# Fitting a helical minibinder to a DUF4176 protein

How does a bundle of helices grip a surface built from strands, loops and helices? This site on a DUF4176 domain-containing protein from Actinomycetaceae mixes greasy side chains with charged ones and with exposed backbone. A binder has to cover the hydrophobic parts without leaving polar groups buried and unpaired.

Target sequence: MSVSTLRPLLPLGSVVVLHNGDVKLMIIGRVPLYRDESIFGYFDYMAMRYPVGLTEDSVAYFNAEDIAEVLFEGFADEEDEAIQTAYTSALASGGIPYQRLNTADIRS

Starting binder, 75 residues: MSEEEKKELEKLKKEVEELPEKAEKLYDEAEKKKDIRSMRRWITAENKLFILILAAAADEQGDIEMSKILLGILQ

Here is the predicted structure of the unmutated complex.
């Protein structure tokens, strides 16, 4: 399908494991911008290492399709529902002015 | 839409246009300094930008109520 797939965002505080990864990550940001020499756009999530928390060394970027397992789904209330609704509408209308990146495009 | 609301909308659009560059500068600073305070400033900018983008998109669609809700969440 050529139309982008609408995907709900996990709530902040969700804990996940990525494909081929064994580190637990806690989501602390959604739709973060990413830039390096060759690409500019956004990913679905940025996360910190669980259970250490935020350190000066690491925040991980990834998309929903990179998630192998959701260990814990974070708290969501009516404010998160508003954000989710606005996000879904923005995706459908082209209102996010940046491209969604693919983690395979990042040079490790 | 009131004149006050129009003024807030124009400020919102300008912030959305300017904030990506500001976030990039904060990222560069965090990478250079490698400390928690610079990391916090960068992450704060990224998280605010997400909500601001959504508010601007809602306004462009004519959903002023949603835009106001989103801006209220930032306060």
């Amino acid at each position: 399908m050529s139309v982008s797939t609408l995907r709900p965002l996990l709530p902040l505080g969700s804990v996940v494991v990525l494909h081929n990864g064994d580190v637990k990550l806690m989501i602390i940001g959604r739709v973060p911008l990413y830039r390096d020499e060759s690409i500019f756009g956004y990913f679905d999530y940025m996360a910190m290492r669980y259970p250490v928390g935020l350190t000066e060394d690491s925040v991980a970027y990834f998309n929903a399709e990179d998630i192998a397992e959701v260990l814990f789904e974070g708290f969501a209330d009516e404010e998160d529902e508003a954000i989710q609704t606005a996000y879904t509408s923005a995706l459908a209308s082209g209102g996010i002015p940046y491209q969604r990146l693919n983690t395979a495009d990042i040079r490790s | 839409m009131s004149e006050e609301e129009k003024k807030e909308l124009e400020k919102l659009k300008k912030e959305v246009e300017e904030l990506p560059e500001k976030a990039e500068k904060l990222y560069d600073e965090a990478e250079k300094k490698k400390d928690i305070r610079s990391m916090r400033r960068w992450i704060t900018a990224e998280n605010k930008l997400f909500i601001l983008i959504l508010a601007a998109a809602a306004d462009e669609q004519g959903d002023i109520e949603m835009s106001k809700i989103l801006l209220g969440i930032l306060q």

Each mutant is built on the best design so far, called the template, and compared with it. All structures and binding effects here are computed, and only experiments could confirm them.

## 1. I64→L

The binder's I64, in helix 3, has no lasting contact with the target. Replacing it with leucine is predicted to be neutral. Leucine stays clear of the target too, so swapping these isomers probably changes little at the interface. The template is unchanged.

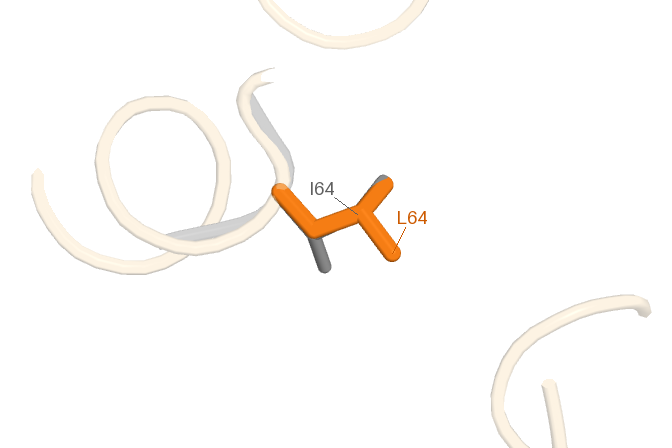
I64→L, with no target residue close enough to draw; close-ups show old side chains in gray, new ones in orange and target residues in blue. These views use one predicted model apiece and draw its polar contacts as dashes; the text follows the consensus of the predictions, so the two can differ.

## 2. Y27→K

Y27 sits in binder helix 1 and makes no steady contact. Lysine here is predicted to be beneficial, and this mutant becomes the template. K27 just grazes the target's R35 and Y61, while binder M39 loses touch with target E56. A flexible polar chain may suit this edge of the site, but such faint contacts do not explain the gain.

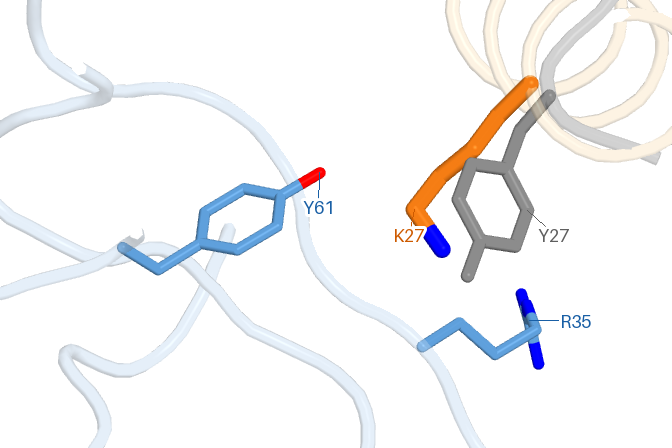
Y27→K beside target R35 and Y61.

## 3. I64→L

The same helix 3 replacement is now made with K27 present, and I64 still lies away from the target. Again the prediction is neutral. L64 finds no partner, which probably explains why, and it is not kept.

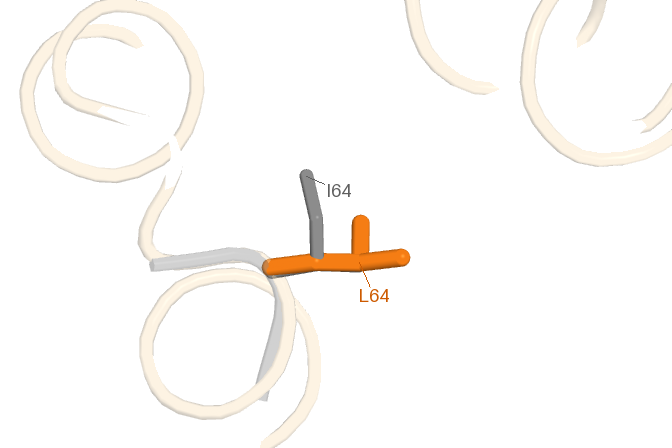
I64→L, with no target residue near enough to show.

## 4. M66→A

Binder M66 reaches from helix 3 to A82, T85 and A86 on a target helix. Trimming it to alanine is predicted to be deleterious. A66 loses those contacts, probably because a methyl group cannot span the gap to such small side chains. The template keeps methionine.

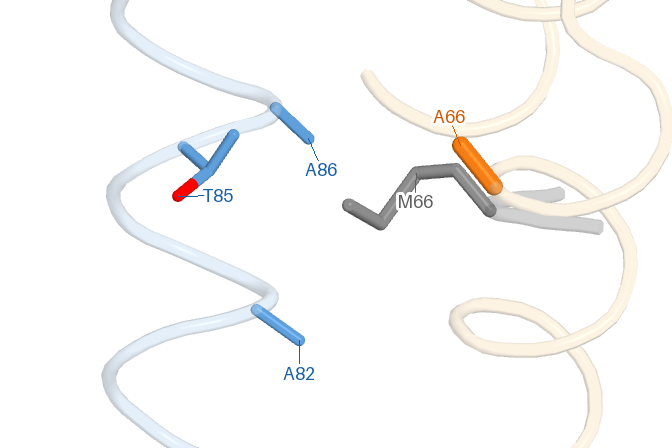
M66→A opposite target A82, T85 and A86.

## 5. L49→F

In binder helix 2, L49 rests against L33 on a target strand. The prediction for phenylalanine is deleterious, so leucine stays.

F49 only brushes L33. Helix 1 gains contacts with target L33, F40 and Y98, but binder I43, M66 and I73 lose theirs with target L54, A82 and E79, respectively. The rigid ring may fit poorly enough to disturb packing across the interface.

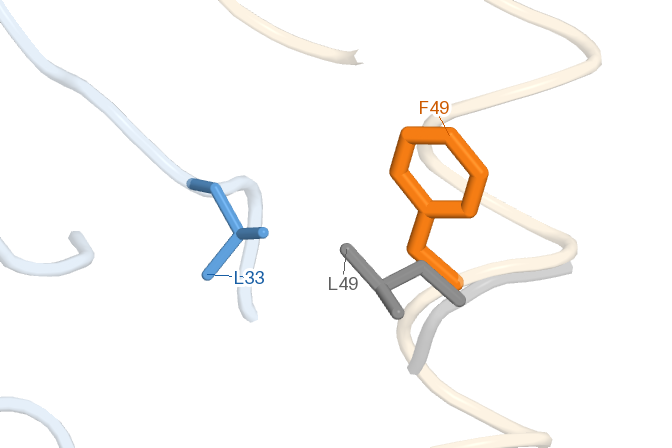
L49→F next to target L33.

## 6. S2→T, P20→K and I64→L

Binder S2, in the N-terminal loop, and I64 are both away from the target, while P20 in helix 1 touches target L33. Together, the three replacements are predicted to be beneficial, and all pass into the template.

T2 and L64 remain out of contact. K20 keeps L33 and also reaches target F40 and Y98. Binder W42 gains target M46, and binder I53 loses Y98. Lysine's long hydrocarbon stem can lie along aromatic rings, and removing proline may steady the helix. These are plausible contributions, though this mutant does not isolate them.

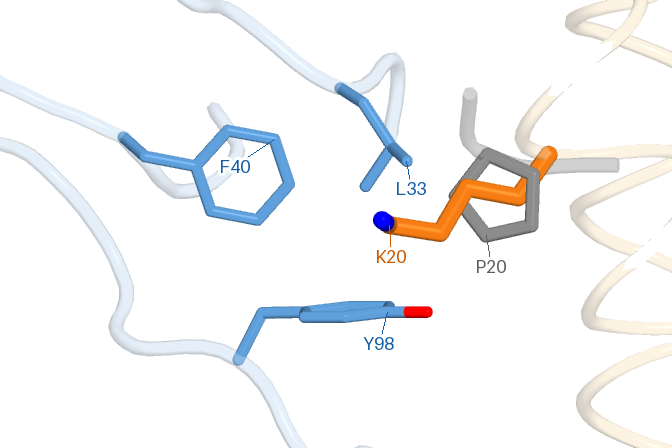
P20→K with target L33, F40 and Y98.

## 7. N47→S

From binder helix 2, N47 hydrogen-bonds to the backbone of I28 in a target strand. Serine is predicted to be strongly deleterious and is not kept. S47 makes no lasting contact, and nearby binder E46 and F50 lose target M46 and L9, respectively. Serine can form hydrogen bonds, but it is probably too short to reach this one.

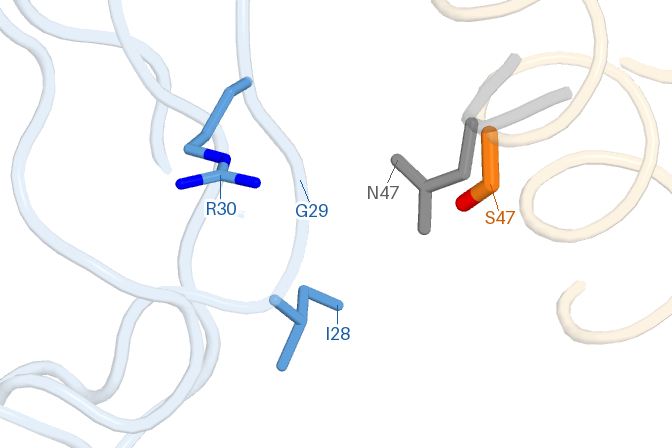
N47→S near target I28, G29 and R30.

## 8. E46→D

The binder's E46, also in helix 2, hydrogen-bonds to the backbone of target L33 and lies against target M46. Shortening it to aspartate is strongly deleterious in the prediction, so glutamate remains.

The mutant has no reliably modelled binding position. Since the charge is the same, geometry is the likely problem: with one methylene fewer, the carboxylate may fall short of its backbone partner.

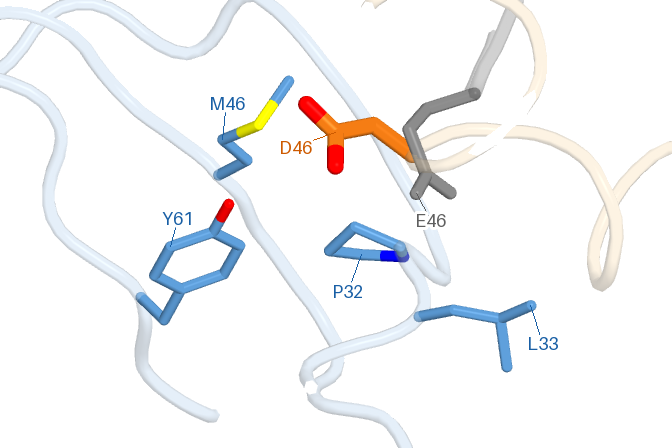
E46→D among target P32, L33, M46 and Y61.

## 9. F50→K

Binder F50 projects from helix 2 into a pocket lined by target L9, R30, V31, I83 and Y87. Lysine is predicted to be strongly deleterious, and the template keeps its ring.

K50 hydrogen-bonds to Y87 and the R30 backbone and touches V31 and L33, but loses L9 and I83. The whole binder shifts, with W42 letting go of target M46 and V59. New hydrogen bonds apparently cannot repay the cost of putting a thin, charged chain in a largely hydrophobic pocket.

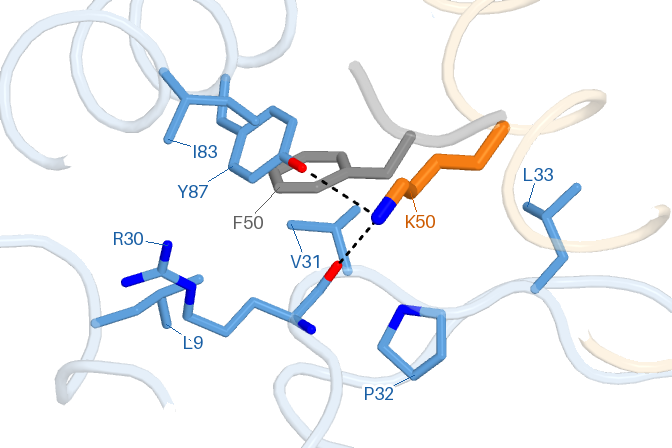
F50→K with target L9, R30, V31, P32, L33, I83 and Y87.

## 10. E24→D, I36→V and M39→R

Binder E24, in helix 1, skims target R35 and F40. In helix 2, I36 contacts T55 and E56 of a target loop, and M39 contacts that loop's L54 and S58. The combination is predicted to be strongly deleterious and is dropped.

No dependable bound arrangement emerges. Valine may cover less of the loop, and arginine brings charge next to a leucine, but the effects of the three replacements cannot be separated.

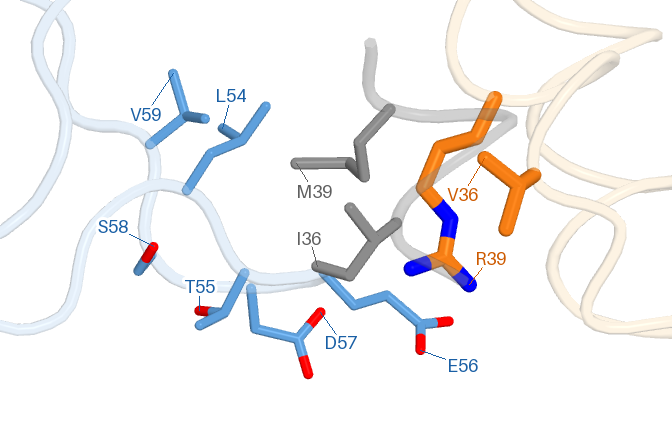
M39→R and I36→V along target L54, T55, E56, D57, S58 and V59.

## 11. I43→T

Binder I43, in helix 2, nestles against the target's I28, M46 and L54. For threonine the predicted effect is strongly deleterious, and the binder can no longer be placed with confidence. Threonine keeps the branched shape but is smaller and carries a hydroxyl, probably a poor match for these greasy neighbors. Isoleucine stays.

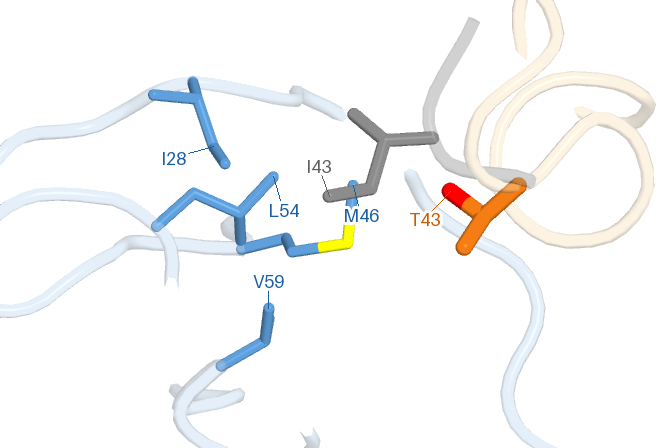
I43→T with target I28, M46, L54 and V59.

## 12. I36→G

This mutant changes only I36, the helix 2 residue lying against target T55 and E56. Glycine is predicted to be strongly deleterious and is not carried forward. How the mutant would sit on the target is uncertain. Losing the side chain presumably uncovers the loop, and glycine's flexibility may also loosen the helix.

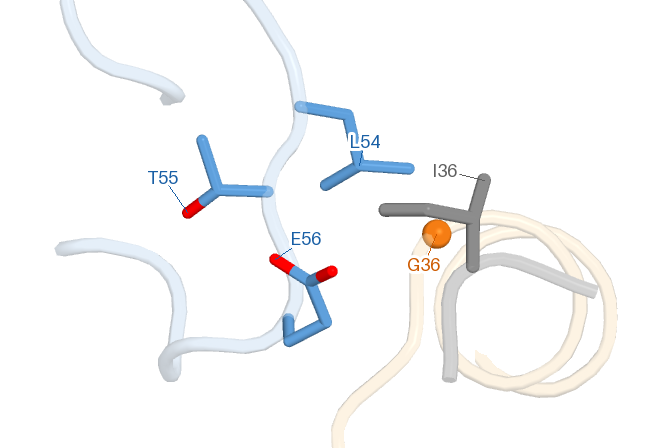
I36→G, overlaid on the template's pose, with target L54, T55 and E56.

## 13. K27→Y

In the current template, binder K27 hydrogen-bonds from helix 1 to target Y61. Restoring the original tyrosine is predicted to be neutral, so lysine remains.

Y27 lacks that bond and only grazes target R35. The bond therefore seems dispensable, and lysine's earlier advantage may depend on the surrounding sequence, which has since changed.

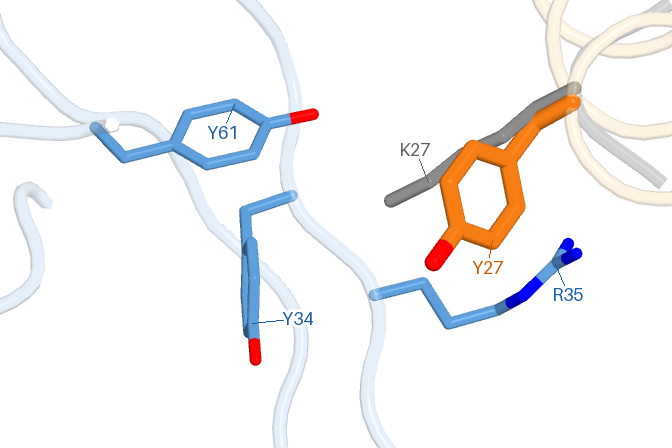
K27→Y near target Y34, R35 and Y61.

## 14. K20→H

Binder K20 stretches from helix 1 across target L33, F40 and Y98. Histidine comes out as deleterious in the prediction and is not adopted.

H20 keeps L33 and F40 but misses Y98, which binder I53 picks up again. Binder W42 also loses target M46, and I73 loses target E79. Like proline, histidine does not reach Y98, suggesting that lysine's length is useful here.

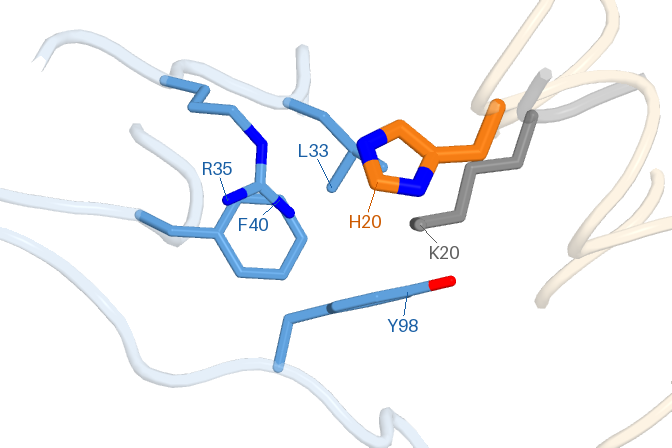
K20→H with target L33, R35, F40 and Y98.

## 15. E24→Y, F50→L and I69→Y

Binder E24 lightly touches target R35 and F40, F50 fills its pocket, and I69 in helix 3 just reaches target A82. This set is predicted to be strongly deleterious, leaving the template as it is.

Both tyrosines engage the target: Y24 lies against R35 and F40, and Y69 contacts A82 and hydrogen-bonds to E79. Of the pocket residues, however, L50 retains only V31. An underfilled pocket is a likely cause and would fit the F50→K result, although the tyrosines could share the blame.

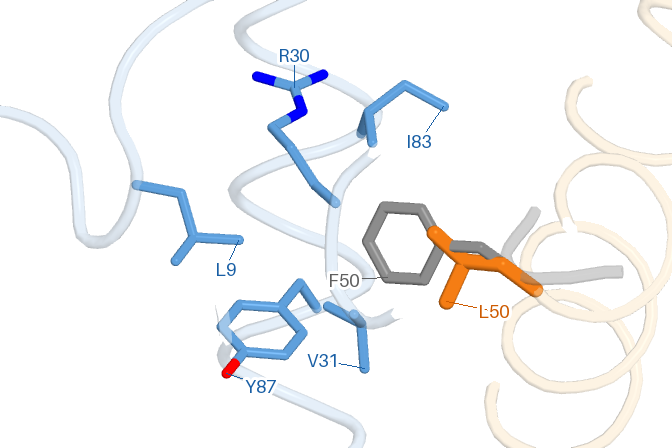
F50→L with target L9, R30, V31, I83 and Y87.

## 16. K27→D, L70→M and I73→R

Binder K27 bonds to target Y61. In helix 3, L70 meets target I83 and A86, and I73 meets E79 and I83. The triple replacement is predicted to be strongly deleterious and is discarded.

The modelled complex is too uncertain to assign new contacts. Arginine might seem suited to the acidic stretch around E79, but it also removes a hydrophobic partner of I83. That is one possibility, with no single replacement isolated.

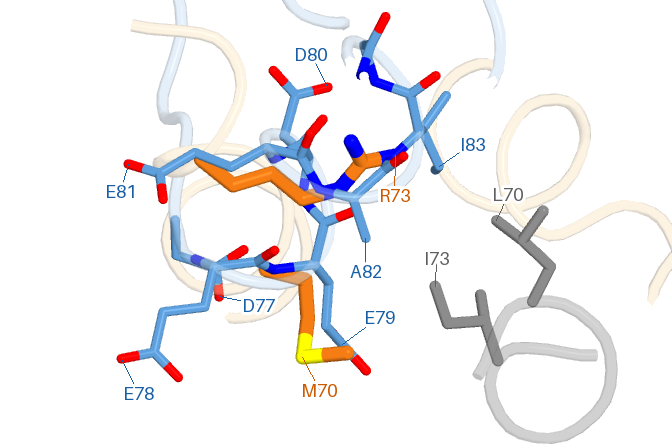
L70→M and I73→R, overlaid on the template's pose, beside target residues D77 through T85.

## 17. K48→Q

K48 lies in binder helix 2 without any persistent target contact. Glutamine is predicted to be beneficial, and the mutant becomes the template. Q48 does not engage the target either, so contacts offer no explanation. Removing a positive charge may help the binder's own helices sit together.

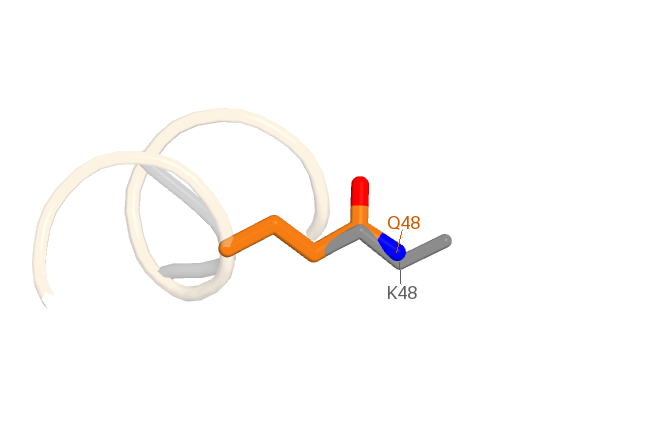
K48→Q, with no target residue close enough to draw.

## What this target wants

The best design carries S2→T, P20→K, Y27→K, K48→Q and I64→L. It is predicted to be a large improvement on the start, with a confidently modelled interface. Target R35 now forms its salt bridge with binder D28, in place of E24.

Final binder: MTEEEKKELEKLKKEVEELKEKAEKLKDEAEKKKDIRSMRRWITAENQLFILILAAAADEQGDLEMSKILLGILQ

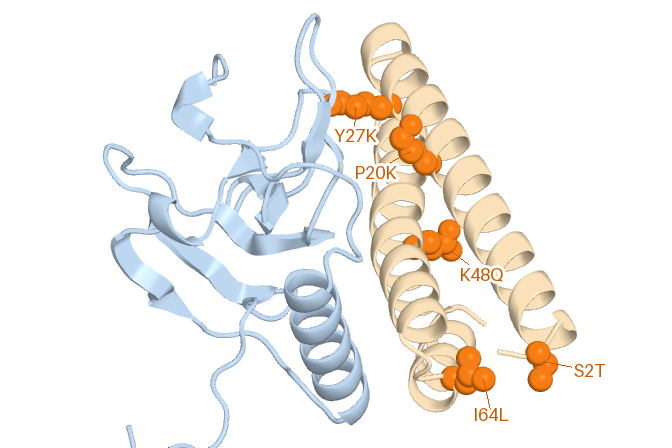
The final complex, with the target in pale blue, the binder in pale orange and side chains changed from the start as orange spheres.

The predictions favor an interface carried by binder helix 2. They prefer phenylalanine at 50 for the pocket around target V31, I83 and Y87, isoleucine at 43 for the greasy patch at target I28, M46 and L54, and a substantial side chain such as isoleucine at 36 against the target loop. Between these positions, binder E46 and N47 supply polar groups long enough to reach the target's backbone.

On the flanks, the predictions favor leucine at binder position 49, lysine's long reach at 20 and methionine at 66. Binder W42, L70 and I73 add hydrophobic cover, though none is tested alone. Positions 27 and 64 look more tolerant, and glutamine is preferred to lysine at 48 despite making no contact.

The changes to avoid, by these predictions, are shortening E46 or N47, shrinking I36 or M66, putting polar groups at 43 or 50, and forcing a ring into position 49. Extra hydrogen bonds do not appear to make up for a poorly filled pocket.